# Fitting an antibody to a BetR domain

Our target is a BetR domain-containing protein from Ruminococcus, and the chain we are looking at may be just one domain of it. The site is a mostly helical surface, bordered by loops and the N-terminus, where greasy side chains mingle with polar and positively charged ones.

Here is the target: MTDTQLLMSCIKNCKLNVKSVAAQLNLTRQGFWKKITGRSEFKQSEIGKLTRLLKLDVDTQYKIFFANAVD

And here is the starting antibody Fv: VH: EVQLVESGGGLVKPGGSLKLSCAASGFTFSKYDMSWVRQTPEKRLELVAHISHDGSSKYYPDTVKGRFTISRDNAKNTLYLQMSSLKSEDTAMYYCTRNYGNALEFEYWGQGTTLTVSS VL: DIVMTQSHKFMSTSVGDRVSITCKASQDVDEFLAWYQQRPGQSPKLLIYSADFRQTGVPDRFTGSGSGTDFTFTISSVQAEDLAVYYCQQILKKPTTFGGGTKLEIK

The predicted pose of the binder on its target:
Amino acid sequence: MTDTQLLMSCIKNCKLNVKSVAAQLNLTRQGFWKKITGRSEFKQSEIGKLTRLLKLDVDTQYKIFFANAVD
Amino acid sequence: EVQLVESGGGLVKPGGSLKLSCAASGFTFSKYDMSWVRQTPEKRLELVAHISHDGSSKYYPDTVKGRFTISRDNAKNTLYLQMSSLKSEDTAMYYCTRNYGNALEFEYWGQGTTLTVSS
Amino acid sequence: DIVMTQSHKFMSTSVGDRVSITCKASQDVDEFLAWYQQRPGQSPKLLIYSADFRQTGVPDRFTGSGSGTDFTFTISSVQAEDLAVYYCQQILKKPTTFGGGTKLEIK
Repeated sequence: MTDTQLLMSCIKNCKLNVKSVAAQLNLTRQGFWKKITGRSEFKQSEIGKLTRLLKLDVDTQYKIFFANAVD
Repeated sequence: EVQLVESGGGLVKPGGSLKLSCAASGFTFSKYDMSWVRQTPEKRLELVAHISHDGSSKYYPDTVKGRFTISRDNAKNTLYLQMSSLKSEDTAMYYCTRNYGNALEFEYWGQGTTLTVSS
Repeated sequence: DIVMTQSHKFMSTSVGDRVSITCKASQDVDEFLAWYQQRPGQSPKLLIYSADFRQTGVPDRFTGSGSGTDFTFTISSVQAEDLAVYYCQQILKKPTTFGGGTKLEIK
């Protein structure tokens, strides 16, 4: 469901890292890793926080979190 | 238990073609992204191809792009690699792998099948 | 492409020793790094993901550390079955790339 590579690119483009983003979402690093790799799902609140933190536009948010949800 | 069994390797002359197969069992095949990873005679590991769980997305590094095609048949639990325009540098052990979620991490590996490209 | 460098192709050790294998990325890869073990005659096996998390079933003597460009894989007390080649891999940028491997030899 999550586009892992695009999400990781967005994190690095904002000059952030996994540790700081996980902290912003109140997740452990392992918990965040499971979500970005699709082993666990993001909550709606977490998607909202990521959108603000990474300054995602609507198209990028859709590509990361929703594009592969419709077959 | 997860099992991945590759087949179809062999000896091919430069410019030739070959199709590899990977039979998967022990998991719901259609839920997982899959990849082919090769190991050269020098023991270097290289991603060859990646395919999403539903086959809608495929990725190839430049070294094989245009010459190799990854595909899957979710009804038969089988992953494929069609290789054409083979070169001596394509000589390697080819592994079928199951990805960790959508990441390019390879959590399960088959035993491999050998391709030799030689005059 | 991101180049992953394992500066030691060979390392020699004894049962019970602590050994560390290094991996350097040509660009910042954050924590997007994995470690694999390949025993003689076997396929690679994922040991460590996200720089320092052990895959299920991996003994706790295997640890990973580091972030950014410099990474370390440590075996705290080497056992005879740890004879293998160890590979690092970055997964941040396509194409994903592997280090050249470090062969651990047991005296």

The structures and binding effects that follow are all computed, plausible guesses that nobody has measured. Numbering runs sequentially along each chain. Antibody residues carry the label VH or VL, and unlabelled residues belong to the target.

At the outset, VH CDR-H3 lies against the target's Trp33, Thr37 and Arg39, while the VL loops reach Met8, Val18, Arg29 and, again, Trp33. Each round is compared with the baseline, meaning the best design so far.

## Round 1: VH Tyr100Asp, VL Phe32Tyr

With VH Tyr100Asp and VL Phe32Tyr, affinity probably rises above the starting design's. VH Tyr100 rests on Trp33, Thr37 and Arg39; the aspartate instead hydrogen-bonds to Trp33 and forms a salt bridge with Arg39. In CDR-L1, VL Tyr32 keeps the phenylalanine's contacts with Met8, Val18 and Trp33, but lets go of Ile36. The new charge pair may help, though we cannot separate the two replacements. Both enter the baseline.

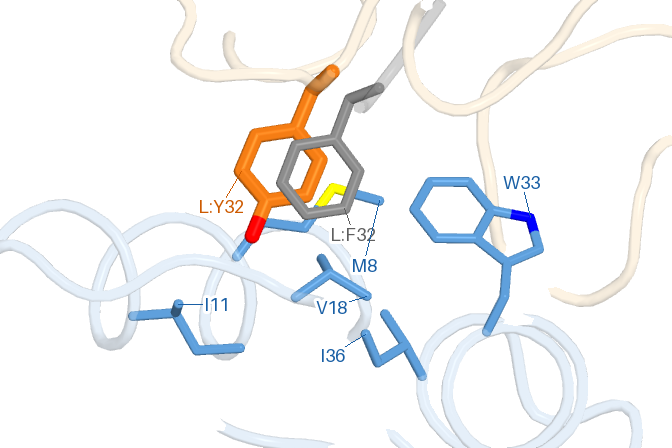
VL Phe32Tyr beside Met8, Val18, Trp33 and Ile36, with the old side chain gray, the new one orange and target residues blue. Dashes in these pictures mark polar contacts in a single prediction; some don't hold up in repeat predictions, and the text doesn't count them.

## Round 2: VH Asp33His, Asp100Trp, Glu105Leu; VL Lys94Ile

This four-replacement variant is predicted to bind more tightly. VH His33, in CDR-H1, reaches Met1, where the aspartate had no lasting contact. VH Trp100 gives up the salt bridge but covers Trp33, Thr37 and Arg39 and hydrogen-bonds to Thr37. VH position 105 still only grazes Trp33, and VL position 94 stays against Gln5. Broader packing and fewer charges to bury could explain the gain, and we keep all four.

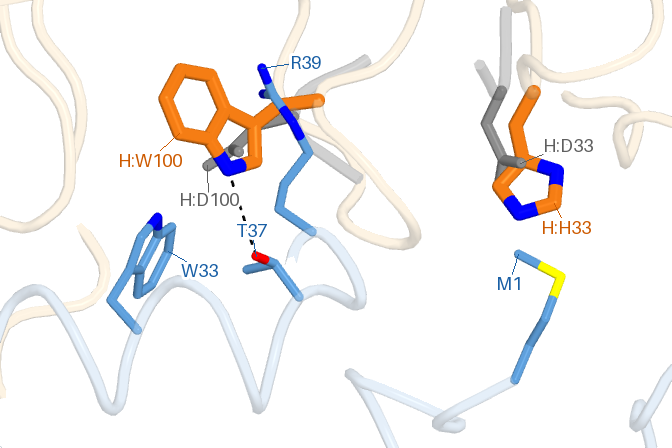
VH Asp100Trp and Asp33His with Met1, Trp33, Thr37 and Arg39.

## Round 3: VH His33Ala, Gly101Thr; VL Phe53Tyr, Leu92Gln

The computed verdict on this set is a large loss. VH Ala33 no longer reaches Met1, and VL Gln92 keeps Lys12 but drops the leucine's contact with Met8. Meanwhile VH Thr101, replacing a glycine that hardly met the target, touches Met1 and Gly38 and hydrogen-bonds to Arg39. VL Tyr53 adds a bond to the Gln30 backbone. Perhaps those bonds cannot repay the lost packing, or CDR-H3 needs its glycine.

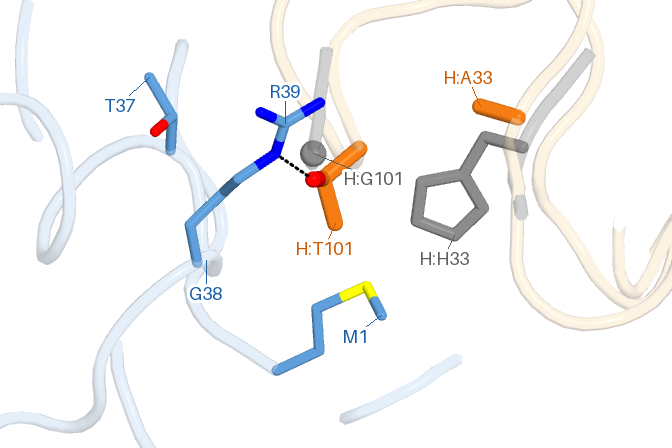
VH Gly101Thr and His33Ala with Met1, Thr37, Gly38 and Arg39.

## Round 4: VH His53Trp

VH His53Trp leaves predicted binding about unchanged. This CDR-H2 histidine lies against Met1, and the larger ring reaches Val70 as well. Extra contact with the ends of the target chain seems to be worth little here, so the histidine stays.

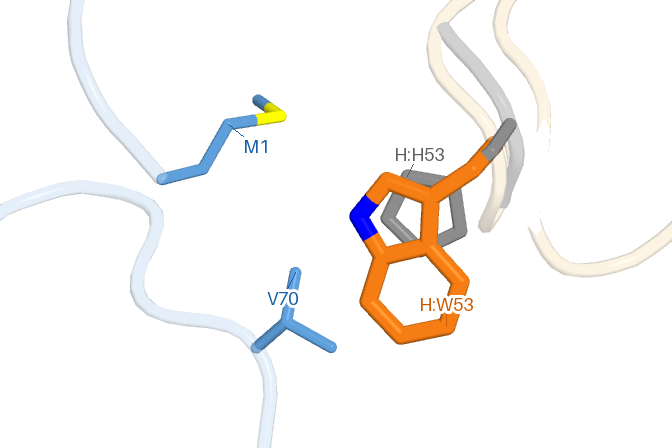
VH His53Trp with Met1 and Val70.

## Round 5: VL Tyr32Val

As a result of VL Tyr32Val, modelled affinity decreases. The tyrosine spans Met8, Val18 and Trp33, whereas valine loses Val18. It is presumably too short to fill this hydrophobic patch, and we keep the ring.

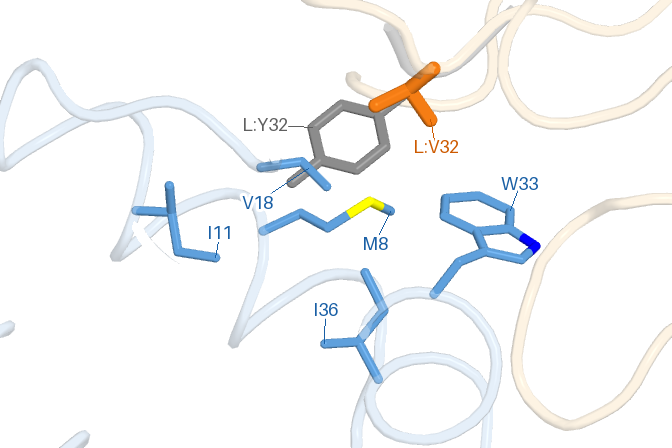
VL Tyr32Val with Met8, Val18 and Trp33.

## Round 6: VH Ala103Val, Leu104Phe; VL Glu31Leu, Phe53Arg

Set against the baseline, this variant is predicted to bind worse. VL Leu31 still touches Val18 but cannot make the glutamate's salt bridge to Arg29. VL Arg53 replaces a ring lying on Arg29 and Gln30 with a positive charge close to Arg29. In CDR-H3, VH Val103 adds Thr4 to its Thr37 contact, and VH Phe104 loses a faint touch on Gln5. The poorer charge match around Arg29 is a likely culprit, though it is not isolated.

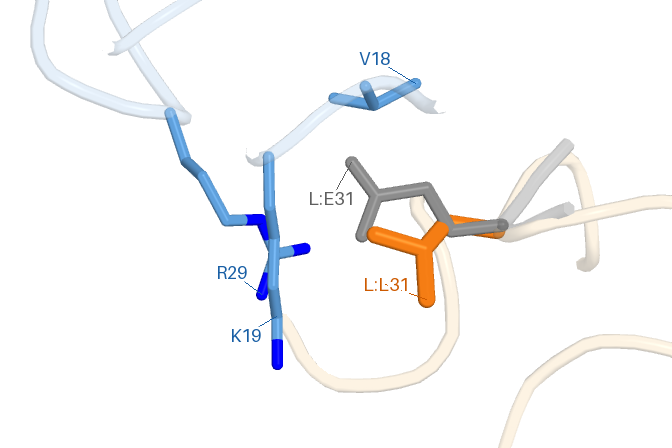
VL Glu31Leu with Val18, Lys19 and Arg29.

## Round 7: VL Glu31Asp

The VL Glu31Asp variant's affinity probably climbs above the baseline. Aspartate keeps the Val18 contact and the Arg29 salt bridge, and adds a hydrogen bond to Trp33. Nearby, VL Ser50 gains a bond to Arg29 and VH Leu105 settles on Trp33, although VH His33 slips from Met1. The shorter acid appears to hold its charge where it can serve both Arg29 and Trp33. This is our new baseline.

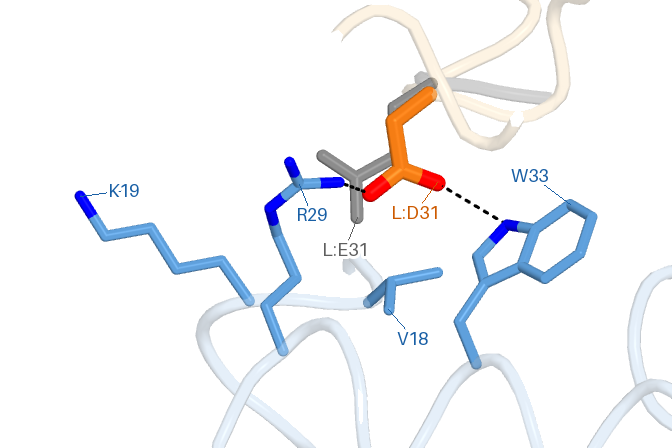
VL Glu31Asp with Val18, Arg29 and Trp33.

## Round 8: VH Ser56Arg, Glu107Asp; VL Asp30Ala, Asp52Tyr

With these replacements, the antibody is expected to bind far more loosely. VH Asp107 falls short of the glutamate's salt bridge to Arg39, and VL Tyr52 loses the one to Arg29. VL Ala30 touches Lys12 but gives up Asn17 and a hydrogen bond to the Val18 backbone, both of which VL Asp31 takes over. VH position 56 goes from skimming Ala69 to no stable contact. Losing the acidic partners at both ends of the site plausibly drives the drop.

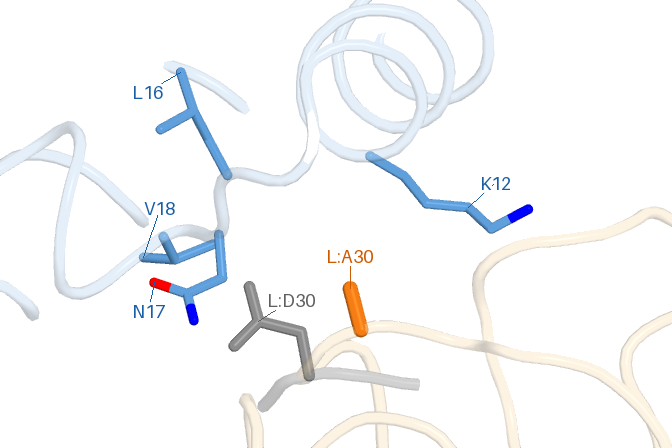
VL Asp30Ala with Lys12, Asn17 and Val18.

## Round 9: VH Gly101Leu

For VH Gly101Leu, the prediction is a large loss. The glycine only brushes Thr37 and Arg39, yet with leucine the complex cannot be placed reliably, so we have no new contacts to read. Threonine here was also part of a large loss. The loop may need glycine's flexibility or its small size.

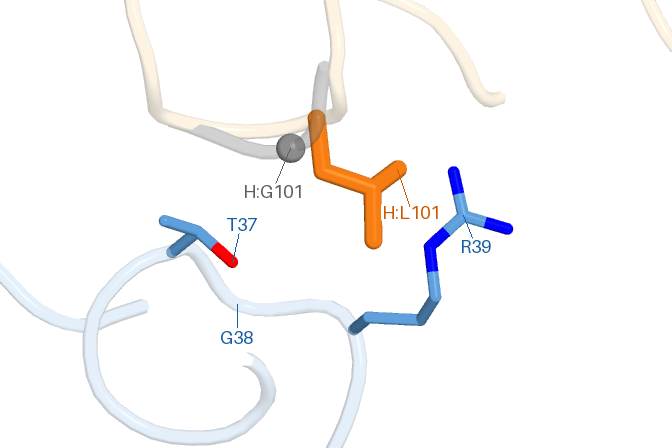
VH Gly101Leu with Thr37, Gly38 and Arg39.

## Round 10: VH Ser56Ile; VL Asp30Phe, Tyr32Trp, Ser50Tyr

Together, these replacements greatly weaken predicted binding, and no dependable arrangement emerges. In the baseline, VH Ser56 is peripheral, but VL Asp30 bonds to the Val18 backbone, VL Tyr32 covers the hydrophobic patch, and VL Ser50 hydrogen-bonds to Arg29 and Trp33. Bulkier rings at all three VL positions may overcrowd that close fit.

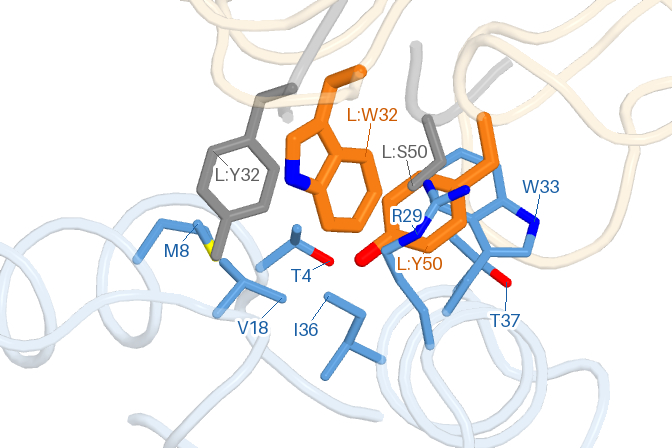
VL Tyr32Trp and Ser50Tyr with Met8, Val18, Arg29 and Trp33.

## Round 11: VL Ile94Met

With VL Ile94Met, computed affinity falls. Both side chains lie against Gln5 from CDR-L3, and VH His33 and VH Asn102 even regain packing on Met1 and Thr37, respectively. The contacts do not explain this result. Isoleucine stays.

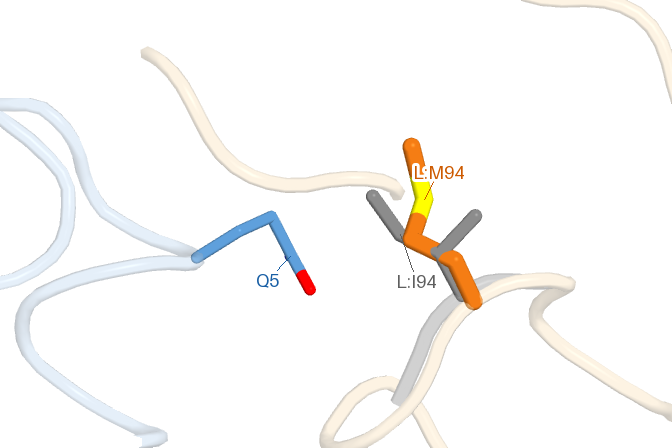
VL Ile94Met with Gln5.

## Round 12: VH Trp100Arg, Leu104Phe; VL Tyr32Phe, Phe53Met

This variant's modelled binding is judged far worse than the baseline's. VH Arg100 barely reaches Thr37, abandoning the tryptophan's packing and hydrogen bond. VL Phe32 adds Ile11 to its contacts, VL Met53 adds Trp33, and VH position 104 remains marginal. Suspicion falls on the arginine, which brings positive charge to the neighbourhood of Arg39, but it did not come alone.

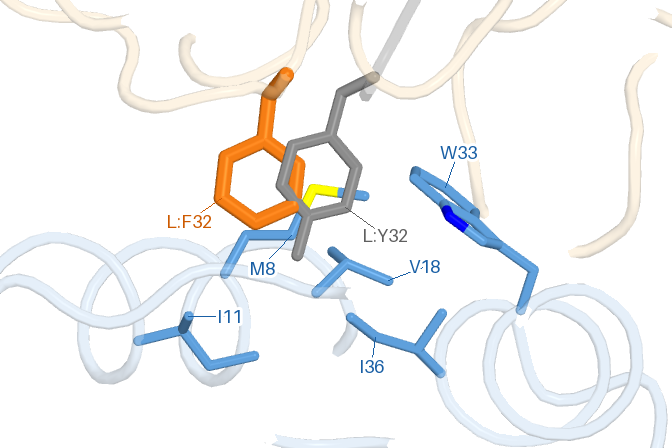
VL Tyr32Phe with Met8, Ile11, Val18 and Trp33.

## Round 13: VL Val29Ile

The VL Val29Ile variant's affinity probably stays level with the baseline. Neither side chain makes lasting contact with the target, so an extra carbon at this CDR-L1 position presumably goes unnoticed. We keep valine.

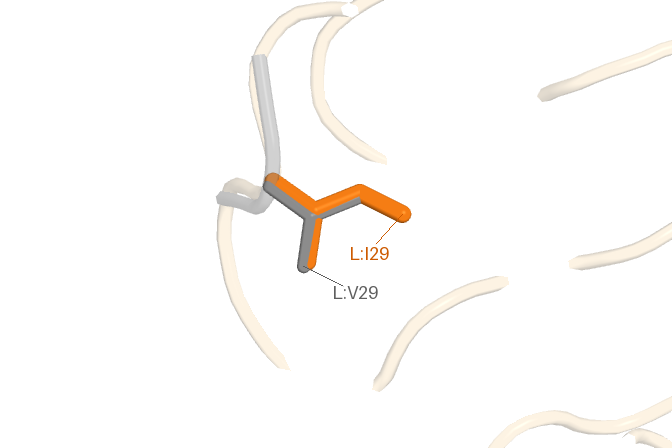
VL Val29Ile, with no target residue close enough to draw.

## Round 14: VH Ser57Gly, Trp100Tyr, Asn102Gly; VL Leu92Phe

This combination is predicted to bind much more loosely, and its placement is uncertain. VH Ser57 has no steady contact to lose. VH Asn102, however, hydrogen-bonds to the backbones of Thr2 and Thr37, VH Trp100 bonds to Thr37, and VL Leu92 fits against Met8 and Lys12. Tyrosine at VH position 100 was compatible with the starting complex, so a loosened CDR-H3 or crowding at VL position 92 may matter more.

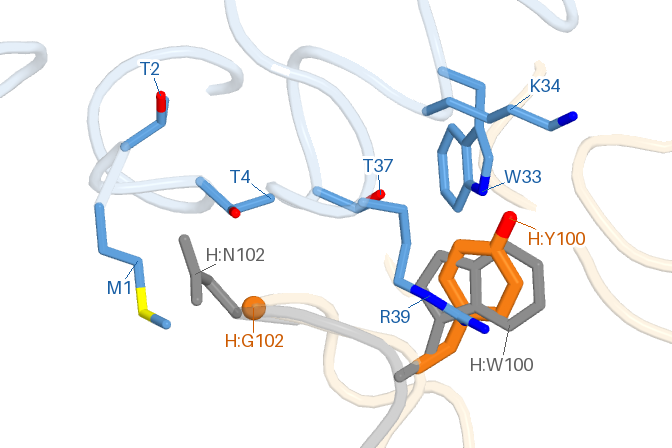
VH Trp100Tyr and Asn102Gly with Thr2, Trp33, Thr37 and Arg39.

## Round 15: VL Tyr49Glu

The computed call for VL Tyr49Glu is a large loss. This framework tyrosine lies on Trp33 and hydrogen-bonds to Gln30. Glutamate instead bonds to Trp33 and forms a salt bridge with Arg39, which sounds attractive. But VH Trp100 loses its Trp33 packing and its bond to Thr37, and VH Ala103 leaves Thr37 too. The tyrosine ring seems to support the fit of CDR-H3 in a way that a charge pair cannot.

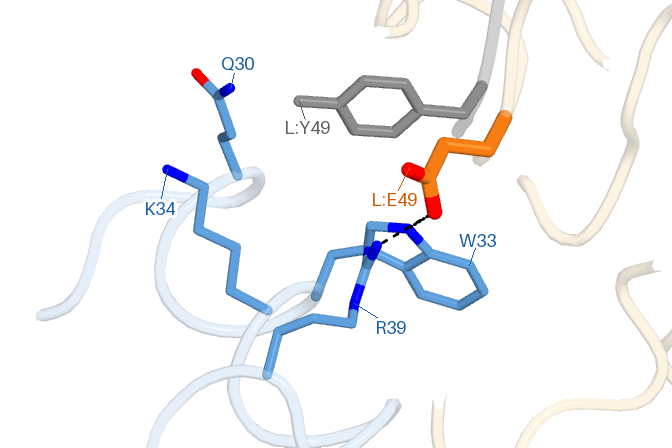
VL Tyr49Glu with Gln30, Trp33, Lys34 and Arg39.

## Round 16: VH His33Tyr, Ala103Pro; VL Phe53Glu, Leu92Asn

These replacements sharply weaken expected binding, leaving no trustworthy pose. The original residues sit near Met1 (VH His33), on Thr37 (VH Ala103), on Arg29 and Gln30 (VL Phe53), and on Met8 and Lys12 (VL Leu92). Proline could distort CDR-H3, and asparagine is a poor match for Met8, but we cannot assign the blame.

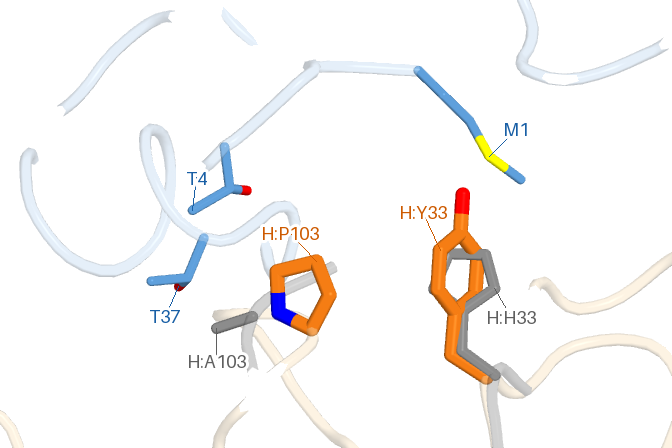
VH His33Tyr and Ala103Pro, laid onto the earlier design's pose, with Met1, Thr4 and Thr37.

## Round 17: VL Asp52Arg

As a result of VL Asp52Arg, predicted affinity decreases. A CDR-L2 salt bridge to Arg29 becomes a contact between like charges. VL Ser50 also loses its bonds to Arg29, and VH Leu105 comes off Trp33. Repulsion probably unsettles the surrounding network, so the aspartate stays.

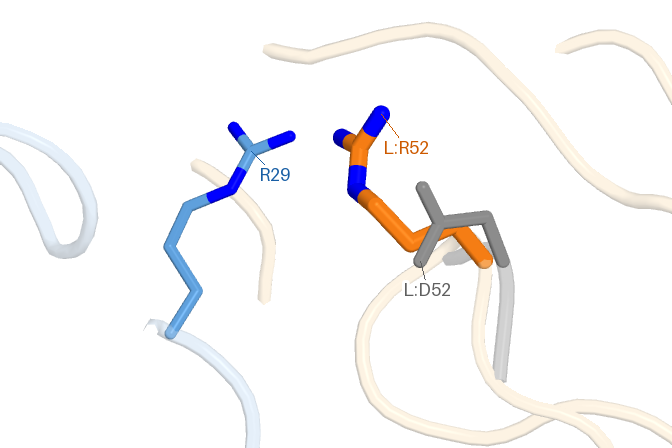
VL Asp52Arg with Arg29.

## Round 18: VL Phe53Ala

Compared with the baseline, VL Phe53Ala is predicted to bind better. The phenylalanine lies across Arg29 and Gln30, while alanine touches only Gln30. VL Asp31 now packs against Arg29 and gains a backbone hydrogen bond to Trp33. VL Tyr49 trades its Gln30 bond for contact with Lys34, and VH Trp100 loses its packing on Thr37 while still bonding to it. Removing the ring may let its neighbours settle closer. We carry the alanine forward.

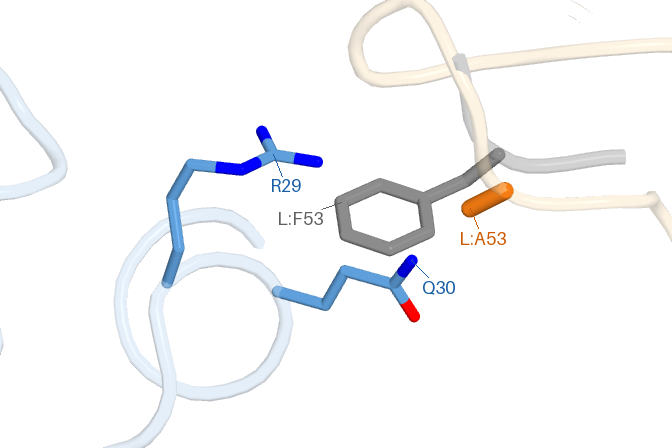
VL Phe53Ala with Arg29 and Gln30.

## What this target wants

The best design overall comes from round 18, and its predicted binding is far better than the starting design's, with a confidently modelled interface. Relative to the start, it carries VH Asp33His, Tyr100Trp and Glu105Leu, together with VL Glu31Asp, Phe32Tyr, Phe53Ala and Lys94Ile.

Here is its sequence: VH: EVQLVESGGGLVKPGGSLKLSCAASGFTFSKYHMSWVRQTPEKRLELVAHISHDGSSKYYPDTVKGRFTISRDNAKNTLYLQMSSLKSEDTAMYYCTRNWGNALLFEYWGQGTTLTVSS VL: DIVMTQSHKFMSTSVGDRVSITCKASQDVDDYLAWYQQRPGQSPKLLIYSADARQTGVPDRFTGSGSGTDFTFTISSVQAEDLAVYYCQQILKIPTTFGGGTKLEIK

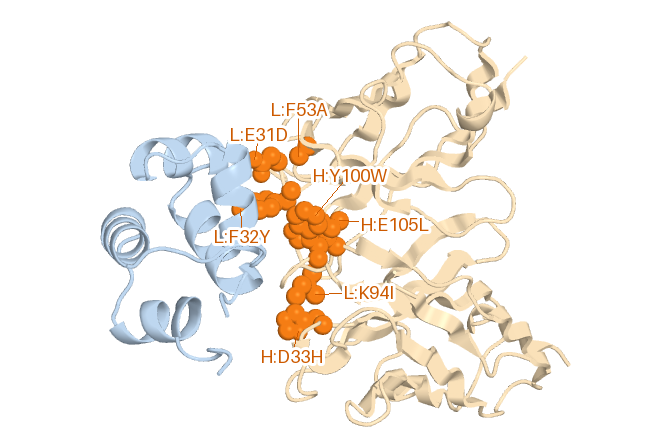
The whole final complex, with the target pale blue, the antibody pale orange and side chains that differ from the start as orange spheres.

The predictions favor surrounding the target's Trp33 with aromatic rings: VL Tyr49, VL Tyr32, which also covers Met8 and Val18, and VH Trp100, which extends to Arg39. Single replacements support the two tyrosines, while the tryptophan arrived in a group. Aliphatic side chains complete the packing, with VH Leu105 on Trp33, VL Leu92 on Met8 and VL Ile94 on Gln5.

They also favor acids facing the target's arginines. Arg29 suits short ones, VL Asp31 and VL Asp52, while Arg39 seems to need the reach of VH Glu107. VL Asp30, VL Ser50 and VH Asn102 supply hydrogen bonds that look worth keeping, although they were only changed in combinations. Small residues are preferred at VH Gly101 and VL Ala53.

What the predictions warn against is positive charge beside those arginines, a side chain at VH position 101, and giving up the central aromatic packing of VL Tyr32 or VL Tyr49, even in exchange for a new salt bridge.